# Substitutions in a minibinder against a Clostridiales histidine kinase

The target was a histidine kinase from a Clostridiales bacterium, possibly just one domain of it: MVKLDQKEVPLNFKELDLNEMLEGIIKRLLPLAKEKNIHIRYEKVKDITATVDEMKLTLAVANLVDNAIKYTPEGGEVEMKLDADHQNVFISVADTGIGIPDDEVARVFERFYRVDKTRDRETGGTGLGLSITHSTIMMHNGSIKVYSKEDEGTTILVRIPIRQNVS

The starting design was a 66-residue minibinder: SDFPFKSPEDFERNFDGNYVQSEGNRELYLKREGDIVYIRYKTPEGVKEYKVSLEEAFDIILELLQ

Computed backbone of the complex, before any changes:
């Protein structure tokens, strides 16, 4: 990826229905989950709209779900949650997968980080860590939290402002 | 910051494994191994690293995030 137009292409903020975004991501990734007999859970709790860059946020969250499926063994589970308060949106992706190795947790946001230590051909070697998601969340003035225990799974919690007001 | 543990007792009881928190230009990394906590805090000014007891860790983390 070349760094051609970052200064010339700011985020394109517009109102987005976040339930519809998540449902679309799940629909696209459901075949991959079914191939591994992974159960994806998501229940709409309330209508949530936020001012975000649709394309970048969709890619960021899709990356989380794709990683959750990729690093969860057959028969596992991926749970997604969406919530909001008056100021922020919260998106959670939790899996029952292999977790992040203890000695690699500080590297999860590095561009070429890979969770699979053995270069197992089953993962396909596409090994993008959380760098794309991290960059997008920071550009939305948000925060990201990662909870992980090896062999028990990973939970990633994303918080972003409902409105991008930087007065 | 939004550090999810509310007291030293909450931290000792409920923190296990690994935790990463990133907001703005600041990143906090925690790893627990038994009664030892490894802490790395990265800011624009540099990186601070600690290897401390579980009992000491909470107060150090709060000082860093202050």
């Amino acid at each position: 990826m070349v760094k051609l137009d970052q200064k010339e292409v700011p985020l394109n903020f517009k109102e987005l229905d976040l339930n519809e975004m998540l449902e679309g991501i799940i629909k696209r990734l459901l075949p991959l989950a079914k191939e591994k007999n992974i159960h994806i859970r998501y229940e709409k709790v309330k209508d949530i709209t936020a001012t975000v860059d649709e394309m970048k946020l969709t890619l960021a969250v899709a990356n989380l779900v794709d990683n959750a499926i990729k690093y969860t063994p057959e028969g596992g589970e991926v749970e997604m949650k969406l919530d909001a308060d008056h100021q922020n949106v919260f998106i959670s992706v939790a899996d029952t997968g292999i977790g992040i190795p203890d000695d690699e947790v500080a590297r999860v946001f590095e561009r070429f980080y890979r969770v699979d230590k053995t270069r197992d051909r089953e993962t396909g070697g596409t090994g993008l860590g959380l760098s794309i998601t991290h960059s997008t969340i920071m550009m939305h003035n948000g925060s990201i939290k990662v909870y992980s225990k090896e062999d028990e799974g990973t939970t990633i919690l994303v918080r972003i402002p409902i409105r991008q007001n930087v007065s | 910051s939004d550090f999810p543990f509310k007291s030293p007792e909450d931290f000792e009881r409920n923190f296990d494994g690994n935790y990463v928190q990133s907001e703005g230009n600041r990143e906090l990394y925690l790893k627990r191994e038994g009664d030892i906590v490894y802490i790395r805090y990265k800011t624009p000014e540099g990186v601070k690293e600690y290897k401390v007891s579980l009992e000491e860790a909470f107060d150090i983390i709060l000082e860093l995030l202050q």

All structures and binding effects described here came from computation, not from measurement.

## Leucine in place of Ser22

After leucine went in place of Ser22, the binder was predicted to bind tighter. This position lay on the binder's first strand, which paired with a target strand through backbone hydrogen bonds. Serine had touched target Phe109 and hydrogen-bonded to target His134. Leucine gave up that bond but packed against target Phe109, His134 and Ile144, keeping the backbone bond to Ile144.

Covering this largely hydrophobic patch was probably worth more than the polar contact, even though binder Val20 lost touch with target Val105. This variant became the running best.

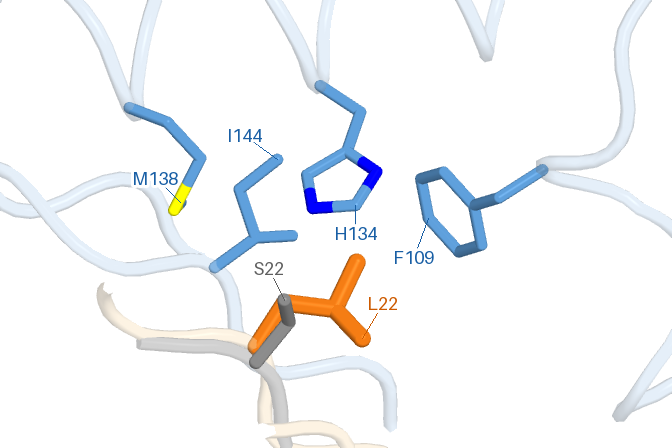
Leucine (orange) in place of binder Ser22 (gray), with target Phe109, His134, Met138 and Ile144 in blue. Only one of the repeated predictions is pictured each time, with dashes for its possible hydrogen bonds; a bond that most other predictions lack is treated as absent in the text.

## Glutamate in place of Asp10, serine of Glu12, leucine of Val20 and serine of Leu22

Engineered into the running best, these four substitutions loosened predicted binding. Binder positions 10 and 12, on the first helix, had no stable contact with the target before or after. Leucine at 20 reached target Val105 and Phe109, while serine at 22 recovered its hydrogen bond to target His134 but lost leucine's packing on His134 and Ile144. Undoing the earlier gain was a plausible cause, although none of the four was tested separately here.

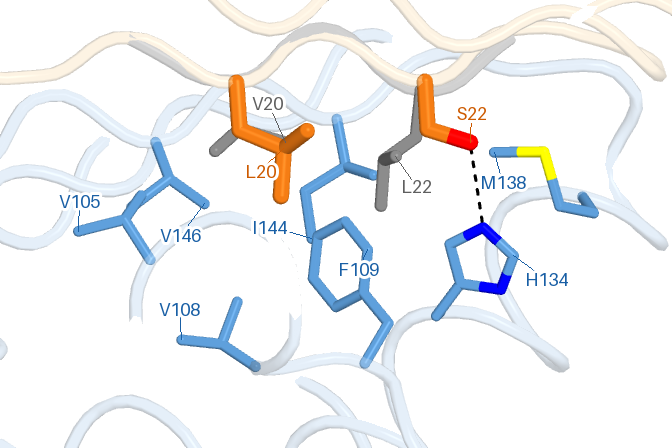
Serine in place of binder Leu22 and leucine in place of Val20, with target Val105, Phe109, His134 and Ile144.

## Tryptophan in place of Tyr19

With tryptophan in place of Tyr19, predicted affinity was far lower than for the running best. The tyrosine, on the first strand, had rested against target Lys145 and Tyr147. The variant could not be placed reliably on the target, so its contacts were unknown. The bulkier indole may have fitted poorly where the phenol ring had lain.

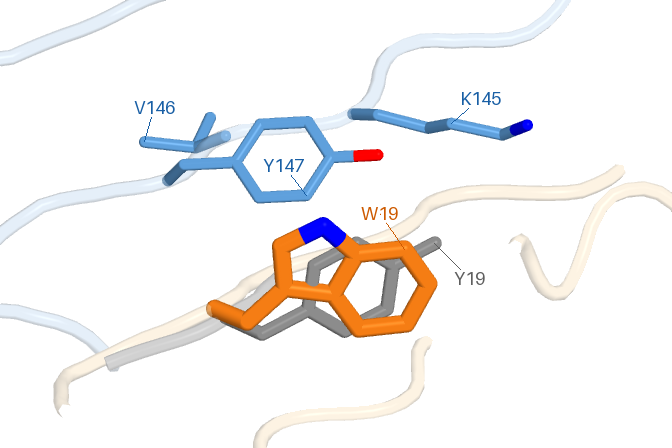
Tryptophan in place of binder Tyr19, overlaid on the earlier pose, with target Lys145, Val146 and Tyr147.

## Glutamate in place of Leu22

After glutamate replaced Leu22, the binder was expected to bind far more loosely, and no dependable bound structure emerged. Leucine had covered target Phe109, His134 and Ile144. A carboxylate there would probably have had to shed water against mostly nonpolar neighbours, a greater penalty than the small, neutral serine had faced.

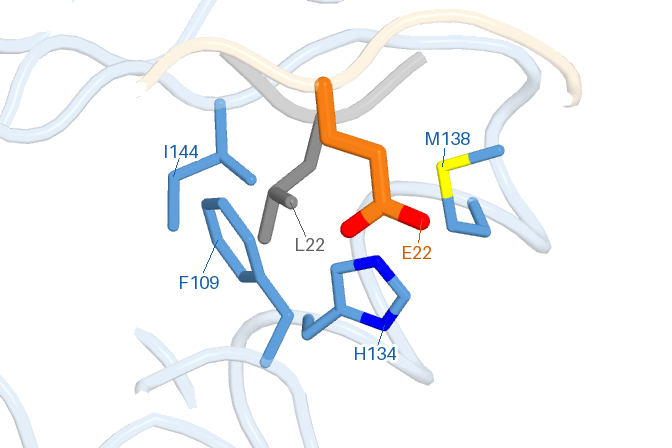
Glutamate in place of binder Leu22, with target Phe109, His134, Met138 and Ile144.

## Serine in place of Asp2, phenylalanine of Leu22, serine of Gly24 and glycine of Glu27

Built into the running best, this set greatly weakened modelled binding. Phenylalanine kept leucine's partners and also reached target Val108 and Phe112, and binder Lys31 gained a salt bridge to target Asp102. However, serine at binder loop position 2 lost aspartate's salt bridge to target Arg159. Binder positions 24 and 27 only grazed the target in either version.

The lost charge pair, crowding by the ring, or a destabilizing glycine in the second strand could each have contributed. The causes could not be separated, but added contacts clearly did not guarantee a better prediction.

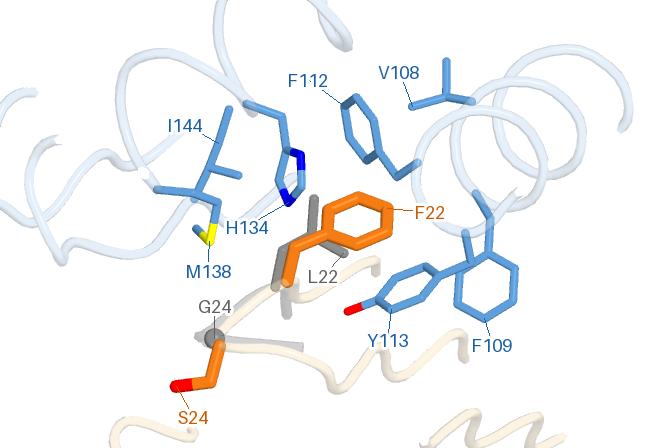
Phenylalanine in place of binder Leu22 and serine in place of Gly24, with target Val108, Phe109, Phe112, His134, Met138 and Ile144.

## Alanine in place of Asp2, phenylalanine of Tyr19, alanine of Val20 and leucine of Glu23

For this variant, computed affinity was far below that of the running best, and the binding mode was uncertain. Binder Asp2 and Glu23 had both formed salt bridges with target Arg159, and neither replacement carried a charge. Alanine also shortened the side chain that had touched target Val146, and phenylalanine removed the hydroxyl of binder Tyr19. Leaving the arginine without those acidic partners was a reasonable suspect, though not an isolated one.

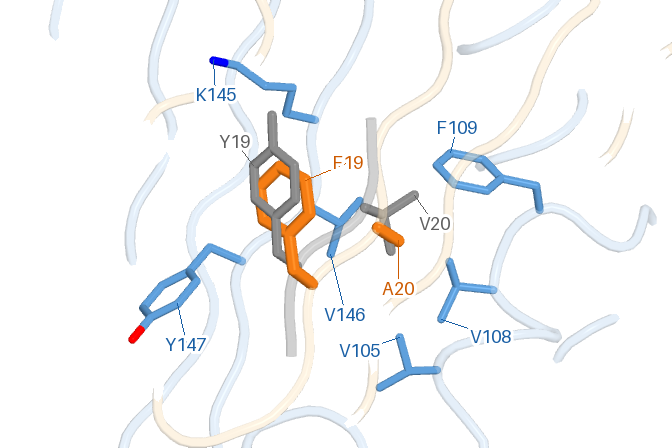
Alanine in place of binder Val20 and phenylalanine in place of Tyr19, with target Val105, Phe109, Lys145, Val146 and Tyr147.

## Aspartate in place of Tyr29

After aspartate went in place of Tyr29, the binder was predicted to bind more loosely. From the second strand, tyrosine had packed against target Val105 and Ala106, whereas aspartate only brushed Ala106. It was probably too short and too polar to cover those nonpolar side chains.

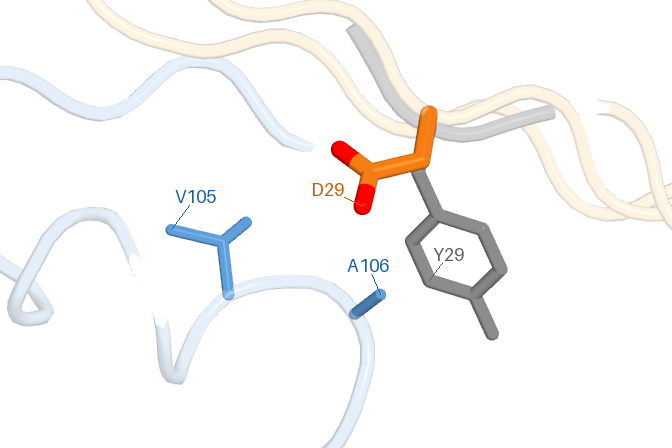
Aspartate in place of binder Tyr29, with target Val105 and Ala106.

## Isoleucine in place of Val20

Engineered into the running best, isoleucine in place of Val20 tightened predicted binding. It kept valine's backbone hydrogen bond and packing with target Val146 and extended to target Val105 and Phe109. Binder Asp2 also gained a salt bridge to target Lys145.

Isoleucine adds a carbon while retaining the beta branching that suits a strand, which may explain the benefit. Leucine had reached the same two helix-side partners earlier, but among other substitutions, so the two could not be compared fairly. The running best now carried Ile20 and Leu22.

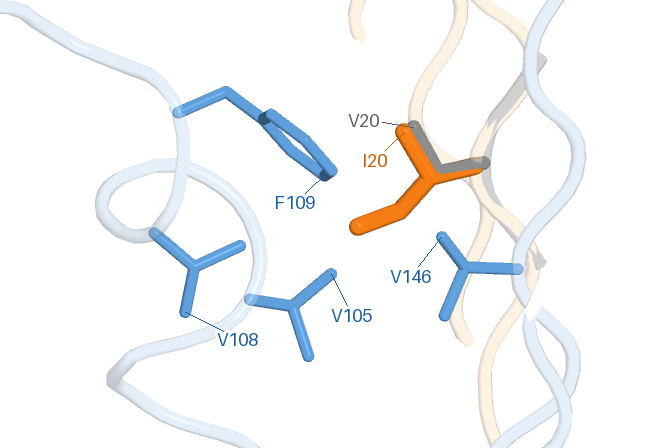
Isoleucine in place of binder Val20, with target Val105, Val108, Phe109 and Val146.

## Valine in place of Asn18

With valine in place of Asn18, predicted affinity fell far below that of the running best. Near the start of the first strand, asparagine had hydrogen-bonded to target Asp102, touched target Val105 and Ser148, and paired with the Ser148 backbone. The variant gave no trustworthy complex. Valine cannot make a side-chain hydrogen bond, and that loss may have mattered in this particular sequence.

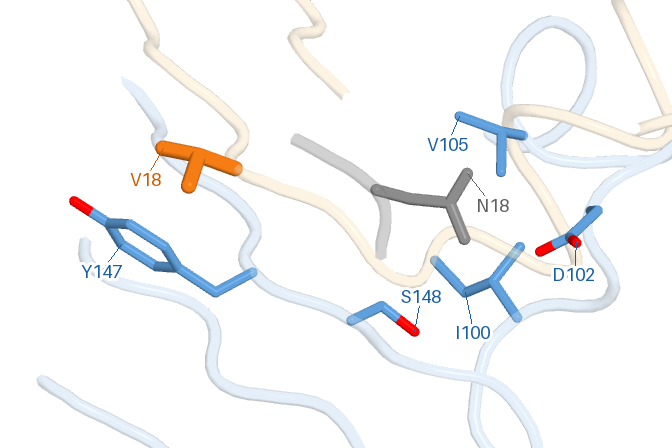
Valine in place of binder Asn18, overlaid on the earlier pose, with target Ile100, Asp102, Val105 and Ser148.

## Lysine in place of Glu12, valine of Asn18, serine of Thr43 and lysine of Pro44

After these four substitutions, the binder was predicted to bind tighter. Of asparagine's contacts, valine kept only the backbone bond to target Ser148. Binder positions 12 (first helix), 43 (third strand) and 44 (a loop) made no lasting target contact before or after. Some packing was even lost, including binder Ile20 against target Phe109 and binder Tyr29 against target Val105.

The contacts did not explain the gain. Because valine alone had fared so badly, one or more of its companions evidently changed its effect, perhaps through the binder's fold or overall charge. All four were carried into the running best.

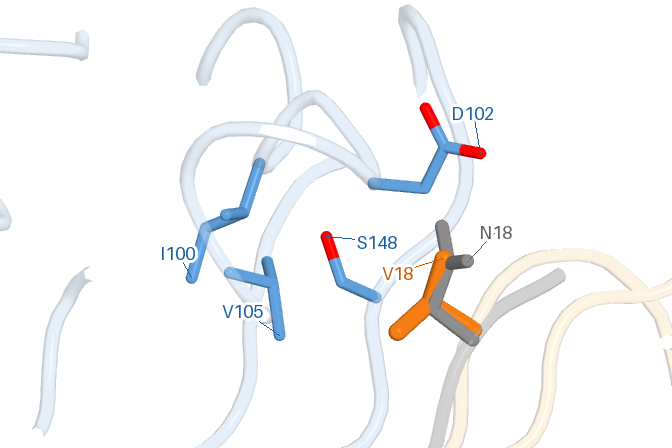
Valine in place of binder Asn18, with target Ile100, Asp102, Val105 and Ser148.

## Glutamate in place of Asp16

Introduced into the running best, glutamate in place of Asp16 sharply loosened computed binding. The aspartate, in the loop before the first strand, had lain against target Lys149 and formed a salt bridge with it. The variant's position on the target was unresolved. Since the charge was conserved, the extra methylene may have upset the geometry of the loop or the ion pair.

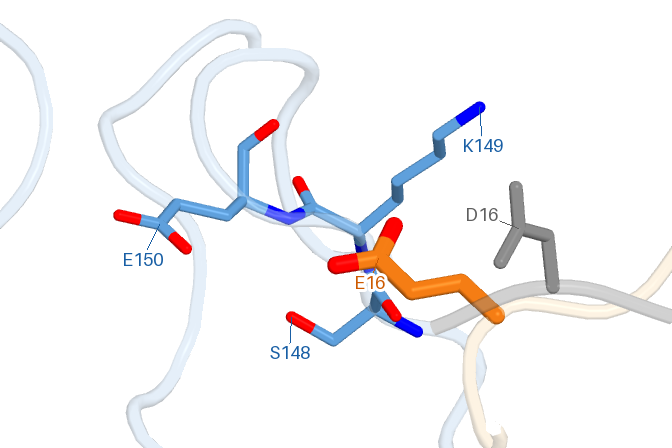
Glutamate in place of binder Asp16, overlaid on the earlier pose, with target Ser148, Lys149 and Glu150.

## Threonine in place of Glu9

With threonine in place of Glu9, modelled affinity was far lower than for the running best. The glutamate had no persistent target contact and the variant had no reliable placement, so contacts offered no explanation. Beta-branched threonine is a poor helix former and might have disturbed the binder's first helix.

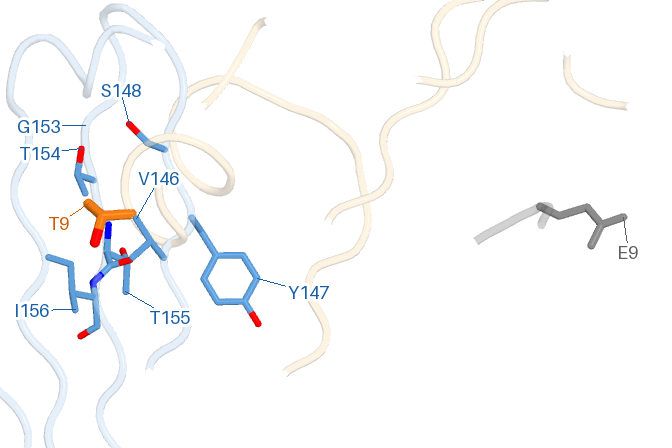
Threonine in place of binder Glu9, overlaid on the earlier pose, with target Tyr147, Ser148, Thr154 and Thr155.

## Alanine in place of Val18

After alanine replaced Val18, the binder was expected to bind far more loosely, with no convincing bound arrangement. Valine's one steady contact had been its backbone bond to target Ser148, which alanine could in principle also make. Alanine favors strands less, so valine may have been helping to hold the backbone in shape for pairing.

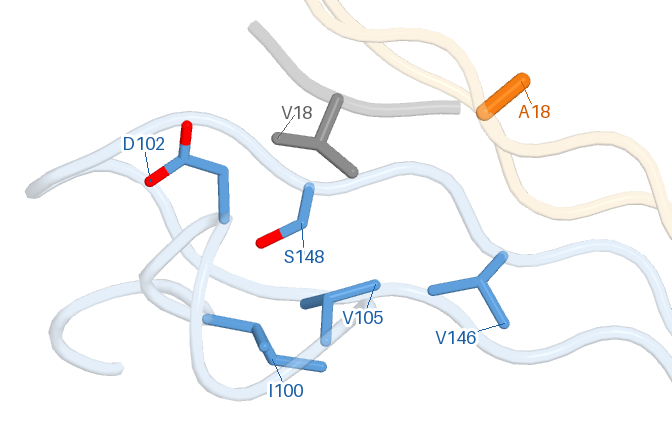
Alanine in place of binder Val18, overlaid on the earlier pose, with target Ile100, Asp102, Val105 and Ser148.

## Leucine in place of Val18

Engineered into the running best, leucine in place of Val18 greatly weakened predicted binding. The complex was too uncertain to show whether the bond to target Ser148 survived. With both a smaller and a larger nonpolar residue disfavored, shape seemed to matter more than hydrophobicity here, although valine's own success had depended on the surrounding sequence.

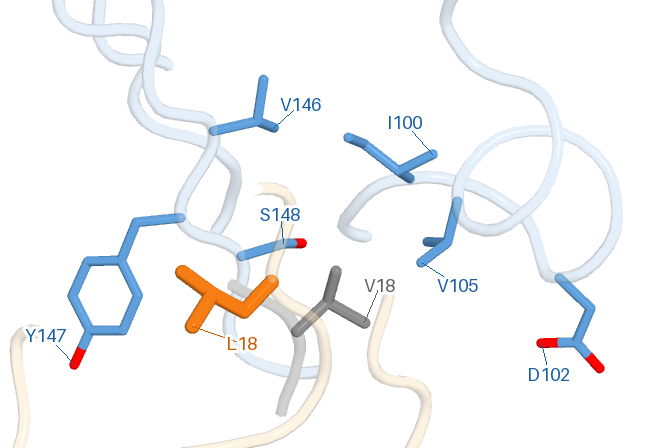
Leucine in place of binder Val18, with target Ile100, Asp102, Val105 and Ser148.

## Valine in place of Tyr19

For valine in place of Tyr19, computed affinity was far below that of the running best, and no clear binding mode was found. Valine suits a strand but was probably too short to lie across target Lys145 and Tyr147 as tyrosine had. Together with the tryptophan result, this suggested a need for something close to tyrosine's size and shape.

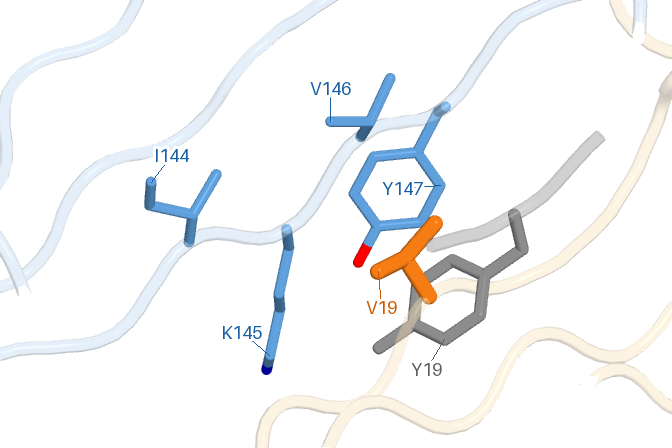
Valine in place of binder Tyr19, overlaid on the earlier pose, with target Ile144, Lys145, Val146 and Tyr147.

## Glutamine in place of Glu27

After glutamine went in place of Glu27, the binder was predicted to bind more loosely. Both side chains, on the second strand, made only glancing contact with target His134, and elsewhere binder Lys31 lost its packing against target Asp102. The negative charge may have helped at longer range or within the binder, but the local contacts did not account for the drop.

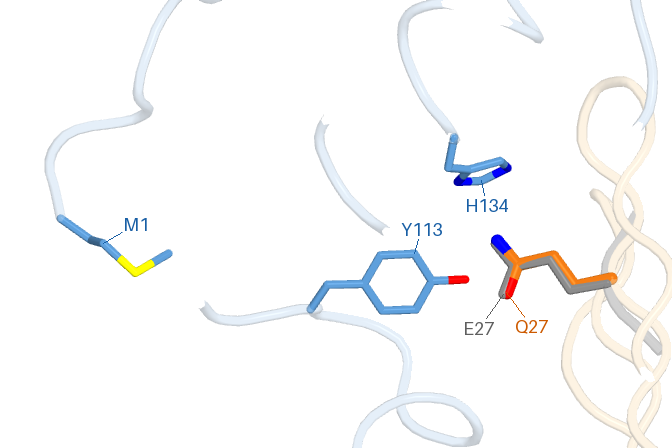
Glutamine in place of binder Glu27, with target Met1, Tyr113 and His134.

## The best design and what this target wanted

The best design overall carried Lys12, Val18, Ile20, Leu22, Ser43 and Lys44: SDFPFKSPEDFKRNFDGVYIQLEGNRELYLKREGDIVYIRYKSKEGVKEYKVSLEEAFDIILELLQ

It was predicted to bind far better than the starting design, and its interface was modelled with confidence.

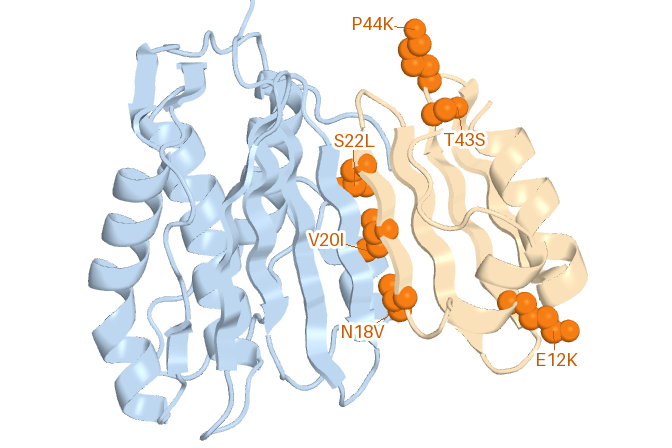
The final complex, with the target in pale blue, the binder in pale orange and the side chains that differ from the start as orange spheres.

The predictions favored a binder strand whose positions 18, 20 and 22 paired with the backbone of target Ser148, Val146 and Ile144. Medium-sized aliphatic side chains did best at 20 and 22: isoleucine against target Val146, and leucine against target His134 and Ile144. Tyrosine was preferred at binder position 19, across target Lys145 and Tyr147, and it outperformed aspartate at 29. Binder position 18 depended on context, with valine favored only alongside the substitutions at 12, 43 and 44.

Around that strand, the predictions favored keeping the binder's acidic residues: Asp16 for target Lys149, Glu27 for less clear reasons, and, more tentatively, Asp2 and Glu23 near target Lys145 and Arg159. They argued against negative charge at binder positions 22 and 29, a much larger or smaller residue at 19, alanine or leucine at 18, and a longer acid at 16. They also disfavored threonine at 9, so even a position with no steady target contact was not necessarily free to change.